# Nanobody mutations against a Paenibacillaceae peroxiredoxin

The target is a thioredoxin-dependent peroxiredoxin from Paenibacillaceae, a member of a family of peroxide-reducing enzymes. The site spans helices, strands and loops, mixing hydrophobic and charged side chains.

Target sequence: MARTKAKAKVGKPAPDFELPGSNGENVRLSDFRGRNVVLYFYPKDLTATCTQQSCDFRDANAEMLALNTVIIGISIDPVKTHLRFIEKHELPFLLLADTEHAVCELYGVWQLKKLYGREYMGIVRSTFLIDEGGKLVREWRKVLIKGHTEKVLEAVKELREGKKKAAVKKKPAARKKPAAKKKPSEG

Starting nanobody (VHH): QVQLVESGGGLVQPGGSLRLSCVDSRSRVIISTNNWYRQAPGKERELVAALSFKGETNYADSVKGRFTISRDNAKNTVYLQMRDLKPEDTAVYYCNLRFAFSRSYEPWGQGTQVTVSS

In silico complex, binder last:
Amino acid sequence: MARTKAKAKVGKPAPDFELPGSNGENVRLSDFRGRNVVLYFYPKDLTATCTQQSCDFRDANAEMLALNTVIIGISIDPVKTHLRFIEKHELPFLLLADTEHAVCELYGVWQLKKLYGREYMGIVRSTFLIDEGGKLVREWRKVLIKGHTEKVLEAVKELREGKKKAAVKKKPAARKKPAAKKKPSEG
Amino acid sequence: QVQLVESGGGLVQPGGSLRLSCVDSRSRVIISTNNWYRQAPGKERELVAALSFKGETNYADSVKGRFTISRDNAKNTVYLQMRDLKPEDTAVYYCNLRFAFSRSYEPWGQGTQVTVSS
Repeated sequence: MARTKAKAKVGKPAPDFELPGSNGENVRLSDFRGRNVVLYFYPKDLTATCTQQSCDFRDANAEMLALNTVIIGISIDPVKTHLRFIEKHELPFLLLADTEHAVCELYGVWQLKKLYGREYMGIVRSTFLIDEGGKLVREWRKVLIKGHTEKVLEAVKELREGKKKAAVKKKPAARKKPAAKKKPSEG
Repeated sequence: QVQLVESGGGLVQPGGSLRLSCVDSRSRVIISTNNWYRQAPGKERELVAALSFKGETNYADSVKGRFTISRDNAKNTVYLQMRDLKPEDTAVYYCNLRFAFSRSYEPWGQGTQVTVSS
């Protein structure tokens, strides 16, 4: 059976979705318009590599928030398991439950894997950076976690600097008002 | 132990304004429903204002149009701007975060006293 083709493409709107979240609510990606989103897919709660990756993101969370950026994790584990993972490691961000792997398929991270000669479907560790307007601007697929959080943080900083330069360069030539539209709710 | 700190209360004349702050040292404001409650002497604690993680607000009828809840995600702080204060607003004000399913509510803090008297 052919694998569903991923709709997530750098330079295009990140595909929207709705999943149950560790906050007890259904969460849509579009709920975070106005903020950058670091969206990371990881194979399984409470395993060694996934724990280290999530703790690395935890330790960077305050700096991400200061850069108008939220971290959101996705696995196929149910919310109940996410809550145990969060509590055990004091994770300060949302984990979403993709128990039917539909969002994993949407992002092209649900793939055939081989382990000890066996084939099975699973999550390929991947991270996506989505800008304030919901555009997918960067992706990392088949992630090795050493140094990864630092690379993601650097990309968030670059995105923010690029936005500042674009806003300055986008001075209107023929606008009826001289001031750019101000967004008072921007943090 | 207690991760929420309320501040900004005080003594004010009727018609005055105060801005209350609630700081969460664990950086959970952005992913929580943020609530303000108040408790007047001899009364039960009542919800005053709520701000969902999606940005939707709800207010008790007695404060609509006078109170505004907001947040500053970078400072991990929730605010309650109170205007046109009345003697019946006198109470200890508490903030509360609904965060995770297994920890739906954080323990109550000390609160901040608001006293409105002529």

Numbering runs sequentially along each chain rather than following an antibody scheme. Every structure and outcome here comes from computer prediction, not measurement. Each round mutates the baseline, meaning the best nanobody so far.

## Round 1: F101P

Proline replaces F101 in CDR3. The starting nanobody has no reliable modelled pose, so the phenylalanine has no known partners.

The mutant comes out ahead in the prediction and becomes the baseline. P101 rests against target G24. Proline restricts the backbone, which may help the loop settle on this surface.

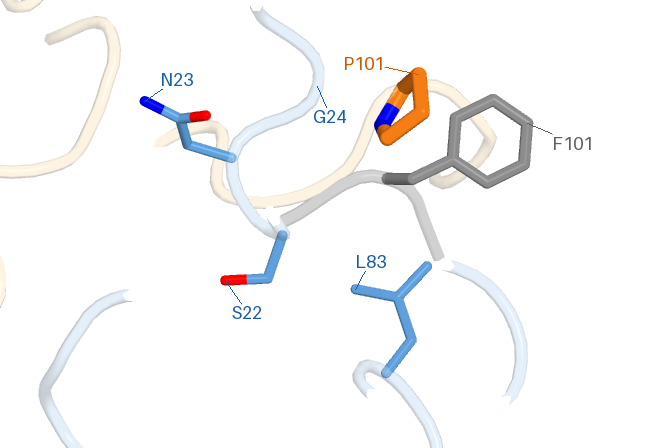
F101P near target N23, G24 and L83, with the old side chain gray, the new one orange and target residues blue. In every panel, a dashed line is a polar contact in that particular model; some don't hold up in repeat predictions, and the text doesn't count them.

## Round 2: I30A

I30 in CDR1, which leans on target R35, is trimmed to alanine.

The prediction puts this ahead, so A30 stays. It only grazes target R35, L65 and V70. Binder I31 loses its backbone hydrogen bond to target N23, and binder K54 moves near the like-charged target R28. Neither looks helpful, so the benefit may be relief of crowding.

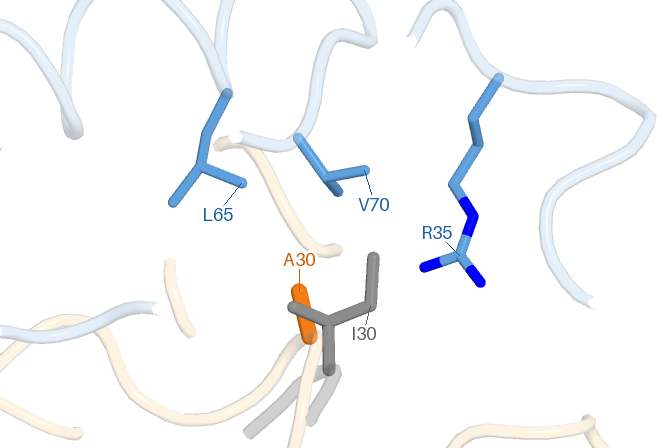
I30A beside target R35, L65 and V70.

## Round 3: R26W, A30I, I31L and F53L

In CDR1, R26 brushes target E90 and P92, A30 skims R35, L65 and V70, and I31 lies against F93 and L94. F53 in CDR2 covers target E25, V27, D31 and F32.

Mutating them together leaves the design behind, and the baseline holds. W26 meets target E90, the I30 backbone bonds to R35, and L31 reaches N23, V70 and L94. L53 gives up target E25, which binder T33 now hydrogen-bonds. No single mutation can take the blame.

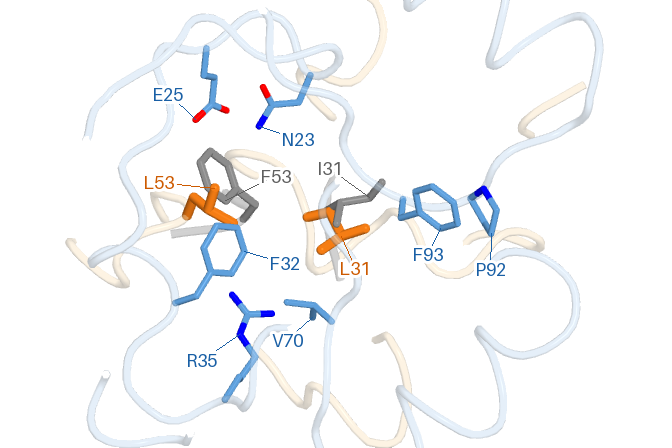
F53L and I31L among target N23, E25, F32, R35, V70, P92 and F93.

## Round 4: R28Y

Binder R28, in CDR1 against target P92, becomes tyrosine.

The two designs finish about level, and arginine stays. Y28 also sits on P92, while the binder's F53 backbone gains a hydrogen bond to target R35. Apparently an arginine's hydrocarbon stem covers proline about as usefully as a ring.

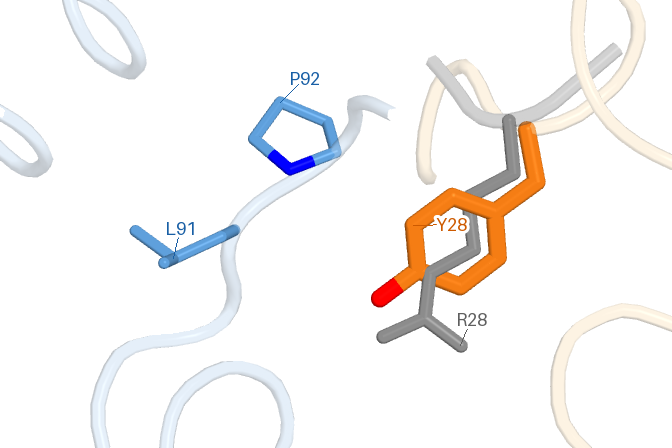
R28Y next to target L91 and P92.

## Round 5: F53H

Histidine takes the place of F53, the ring over target E25, V27, D31 and F32.

This falls far behind in the prediction and is dropped. The model no longer places the nanobody reliably, leaving no new contacts to read. A smaller, more polar ring probably covers V27 and F32 poorly.

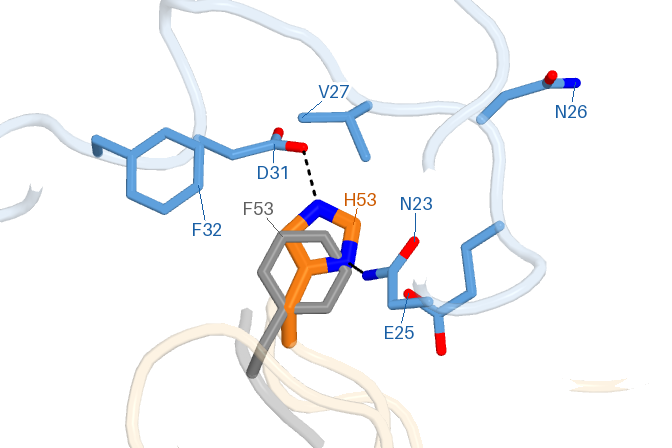
F53H by target N23, E25, V27, D31 and F32.

## Round 6: R26Y

Binder R26, in faint contact with target E90 and P92, becomes tyrosine.

The prediction hardly moves, so the baseline stands. Y26 lies against E90, and the binder's S27 backbone bonds to target N61. Those additions bring no clear benefit.

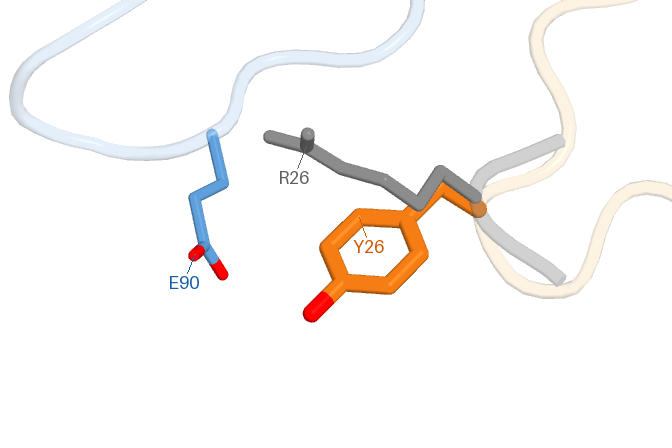
R26Y alongside target E90.

## Round 7: F53W

F53, still covering target E25, V27, D31 and F32, now becomes tryptophan.

Tryptophan comes out ahead and is carried forward. It keeps those contacts and adds a hydrogen bond to E25. The backbones of binder S27 and A30 bond to target N61 and R35 respectively, and binder F99 meets target P92. Indole plausibly suits this mixed patch by pairing a broad hydrophobic face with an NH donor. Histidine can donate too, so its result suggests that the broad face matters.

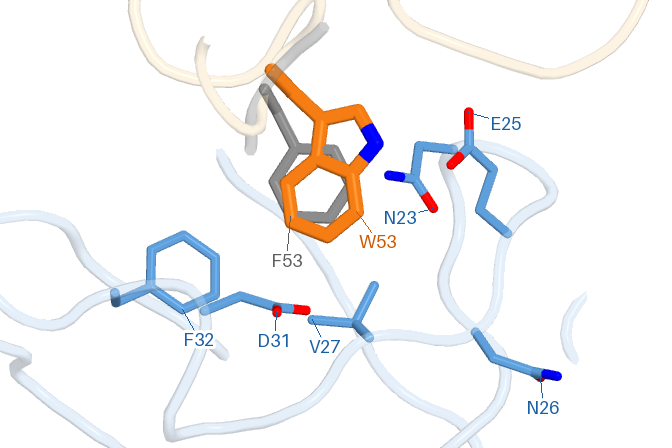
F53W with target E25, V27, D31 and F32.

## Round 8: S27Y, A30Y, I31W and P101D

Binder S27 and A30 make backbone hydrogen bonds to target N61 and R35. Binder I31 touches target F93 and L94, while P101 sits against N23 and G24.

The combination lands far behind and is discarded. Y27 contacts target A62 and L65. Y30 reaches F32, L65, V70 and F93 and bonds to the I71 backbone, while W31 spreads over N23, P92, F93 and L94, with hydrogen bonds to N23 and P92. However, D101 has no lasting partner, and binder R28 and F99 both leave target P92. Bulk in CDR1 may displace useful contacts, though losing the proline could also contribute.

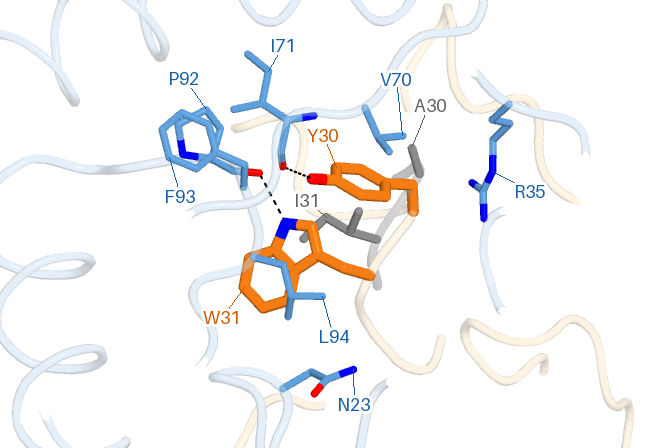
A30Y and I31W amid target N23, R35, V70, I71, P92, F93 and L94.

## Round 9: I31V

Binder I31, against target F93 and L94, is shortened to valine.

This moves ahead in the prediction and becomes the baseline. V31 touches target V70 and L94, and the binder's W53 backbone gains a hydrogen bond to target R35. Removing a carbon may let the loops seat more comfortably while preserving hydrophobic contact.

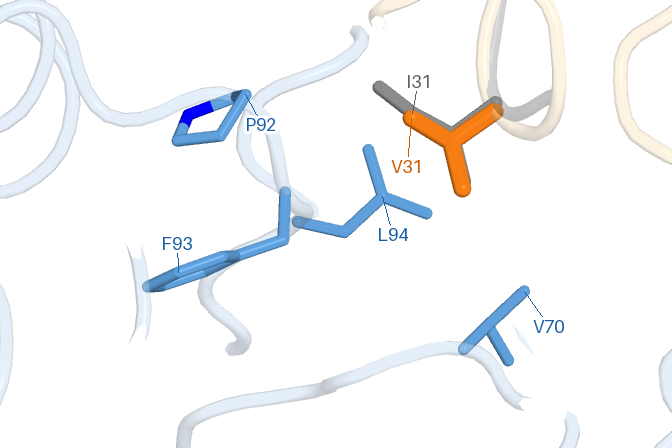
I31V near target V70, P92, F93 and L94.

## Round 10: R98L

R98 in CDR3 forms a salt bridge with target E25 and is swapped for leucine.

The result is roughly a tie, and R98 remains. L98 makes no consistent target contact, so the bridge seems to add little, perhaps because water competes for both charges.

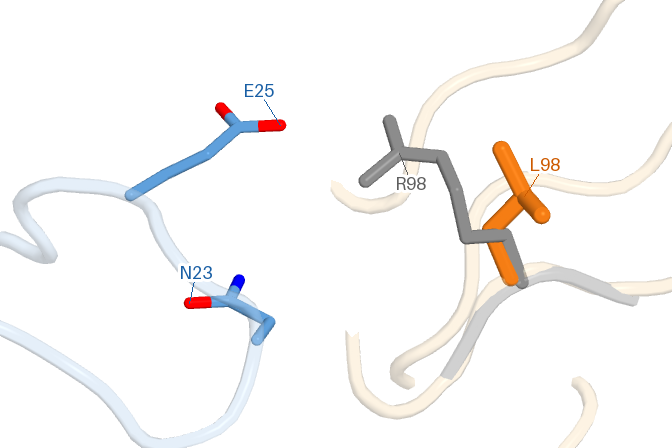
R98L near target N23 and E25.

## Round 11: A30V

Binder A30, whose backbone bonds to target R35, grows to valine.

Valine comes out behind, so alanine is retained. V30 presses against target R35, L65 and V70, and binder R26 gains a salt bridge to target E90. But the A30 bond disappears, as do links from binder R28 to the target L91 backbone, W53 to target R35, and R98 to target E25. As with isoleucine, a branched side chain may hold the backbone out of position.

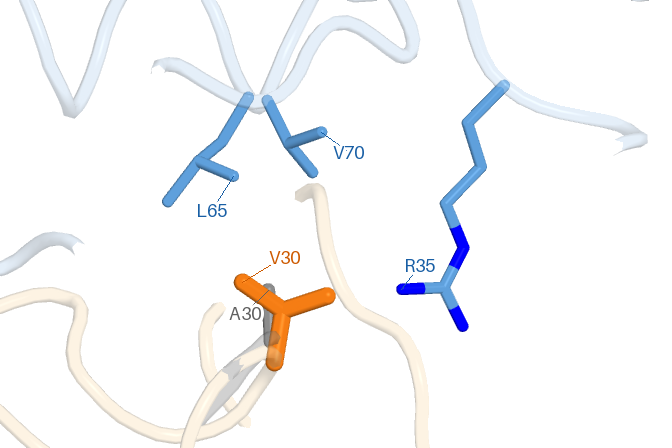
A30V against target R35, L65 and V70.

## Round 12: E56D, N58D, Y105L and E106N

E56 and N58 lie in CDR2, and Y105 and E106 in CDR3. None has a persistent target contact.

The prediction puts this set far ahead, and it is all carried forward. L105 lies against target I86 and E87, while D56, D58 and N106 remain without steady partners. Binder S104 hydrogen-bonds to target E87, and binder R26 pairs with E90. Binder R71 no longer sits near the like-charged target R35, though the R28 bond to target L91 and the W53 bond to R35 are lost. Leucine meeting the I86 helix is an attractive explanation, but no variant isolates it.

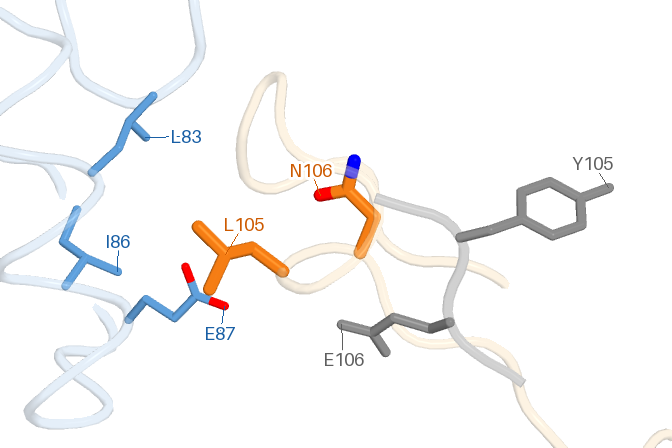
Y105L and E106N near target L83, I86 and E87, with the old binder laid onto the new pose.

## Round 13: S27N

Binder S27 touches target A62 and bonds through its backbone to N61. It becomes asparagine.

Neither design pulls ahead, and serine stays. N27 keeps the N61 bond without the A62 contact, which makes sense for a bond that needs no particular side chain.

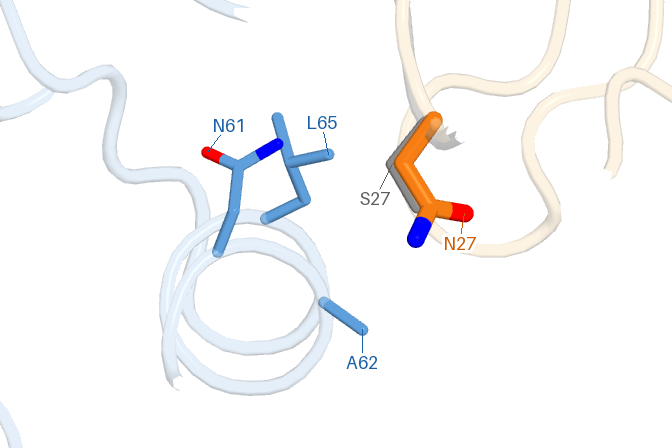
S27N beside target N61, A62 and L65.

## Round 14: R26Y

Tyrosine is tried again at binder R26, which now has a salt bridge to target E90.

The prediction is essentially unchanged, as is the baseline. Y26 rests against E90, apparently serving about as well as the charge pair.

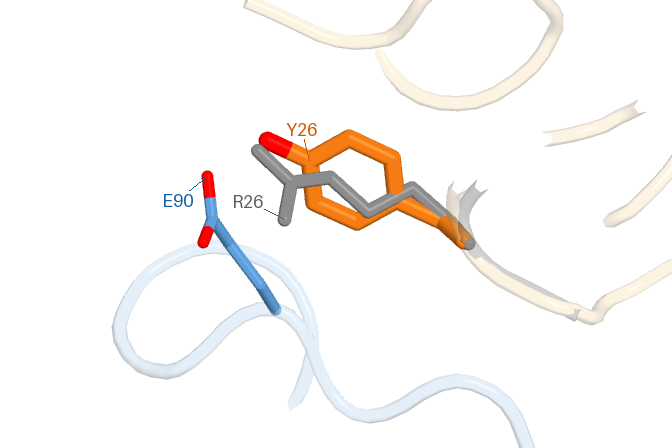
R26Y by target E90.

## Round 15: R26F

Phenylalanine replaces the same R26, still paired with target E90.

It comes out about even, so arginine remains. F26 also lies against E90, suggesting that neither a positive charge nor a hydroxyl is needed here.

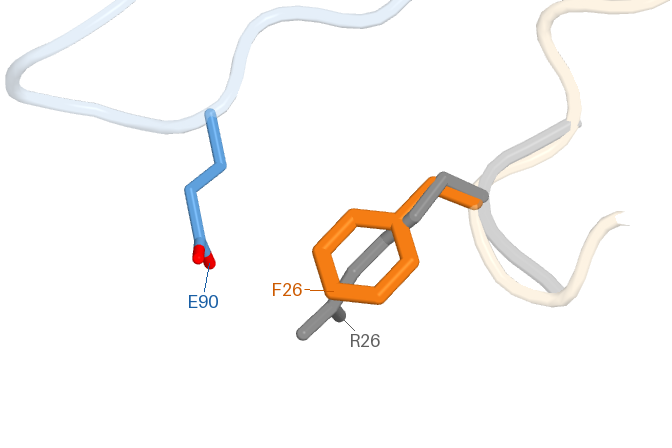
R26F next to target E90.

## Round 16: V31W

Binder V31, in contact with target L94, is enlarged to tryptophan.

The mutant ends up far behind in the prediction, and valine stays. W31 reaches target F32, V70, I72, F93 and L94, but binder A30 loses its backbone bond to target R35. The large ring probably pushes CDR1 out of register, which may also have contributed in round 8.

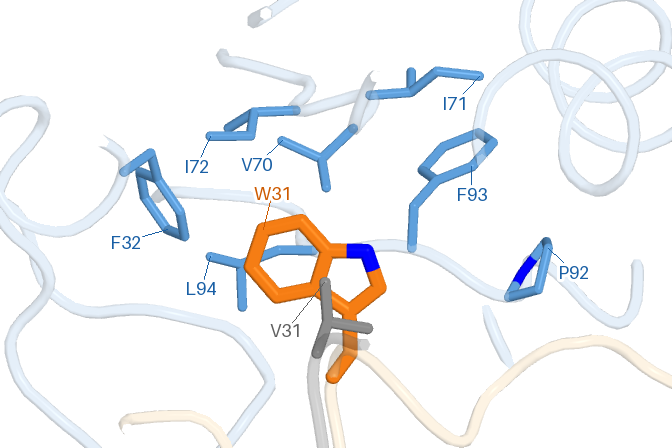
V31W among target F32, V70, I72, P92, F93 and L94.

## The overall best design

The round 12 design carries I30A, I31V, F53W, E56D, N58D, F101P, Y105L and E106N. It comes out far ahead of the start, with a confidently predicted interface, though real binding is untested.

Final sequence: QVQLVESGGGLVQPGGSLRLSCVDSRSRVAVSTNNWYRQAPGKERELVAALSWKGDTDYADSVKGRFTISRDNAKNTVYLQMRDLKPEDTAVYYCNLRFAPSRSLNPWGQGTQVTVSS

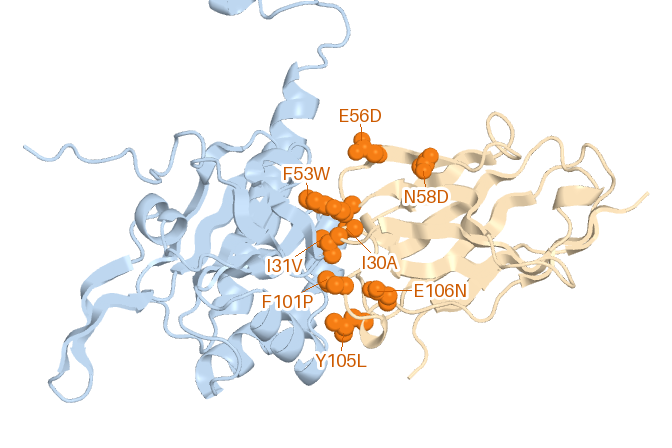
The whole final complex, with the target pale blue, the binder pale orange and side chains that differ from the start as orange spheres.

## What this target wants from a binder

The predictions favor a large aromatic at binder position 53, best of all tryptophan, covering target V27, D31 and F32 and hydrogen-bonding to E25. In CDR1 they favor small side chains: alanine at 30, with its backbone bonded to target R35, and valine at 31 against target L94.

In CDR3, the favored arrangement has proline at 101 against target N23, G24 and L83, with F99 over P92 and F93. Binder S104 and L105 engage the target's I86–E87 stretch, although the evidence for leucine comes only with E56D, N58D and E106N. Binder positions 26, 27, 28 and 98 tolerate the single substitutions tried, even those that remove a salt bridge.

The predictions argue against histidine at 53, branched side chains at 30 and tryptophan at 31. At 30 and 31, extra hydrophobic contact appears to be a poor trade for a well-seated backbone.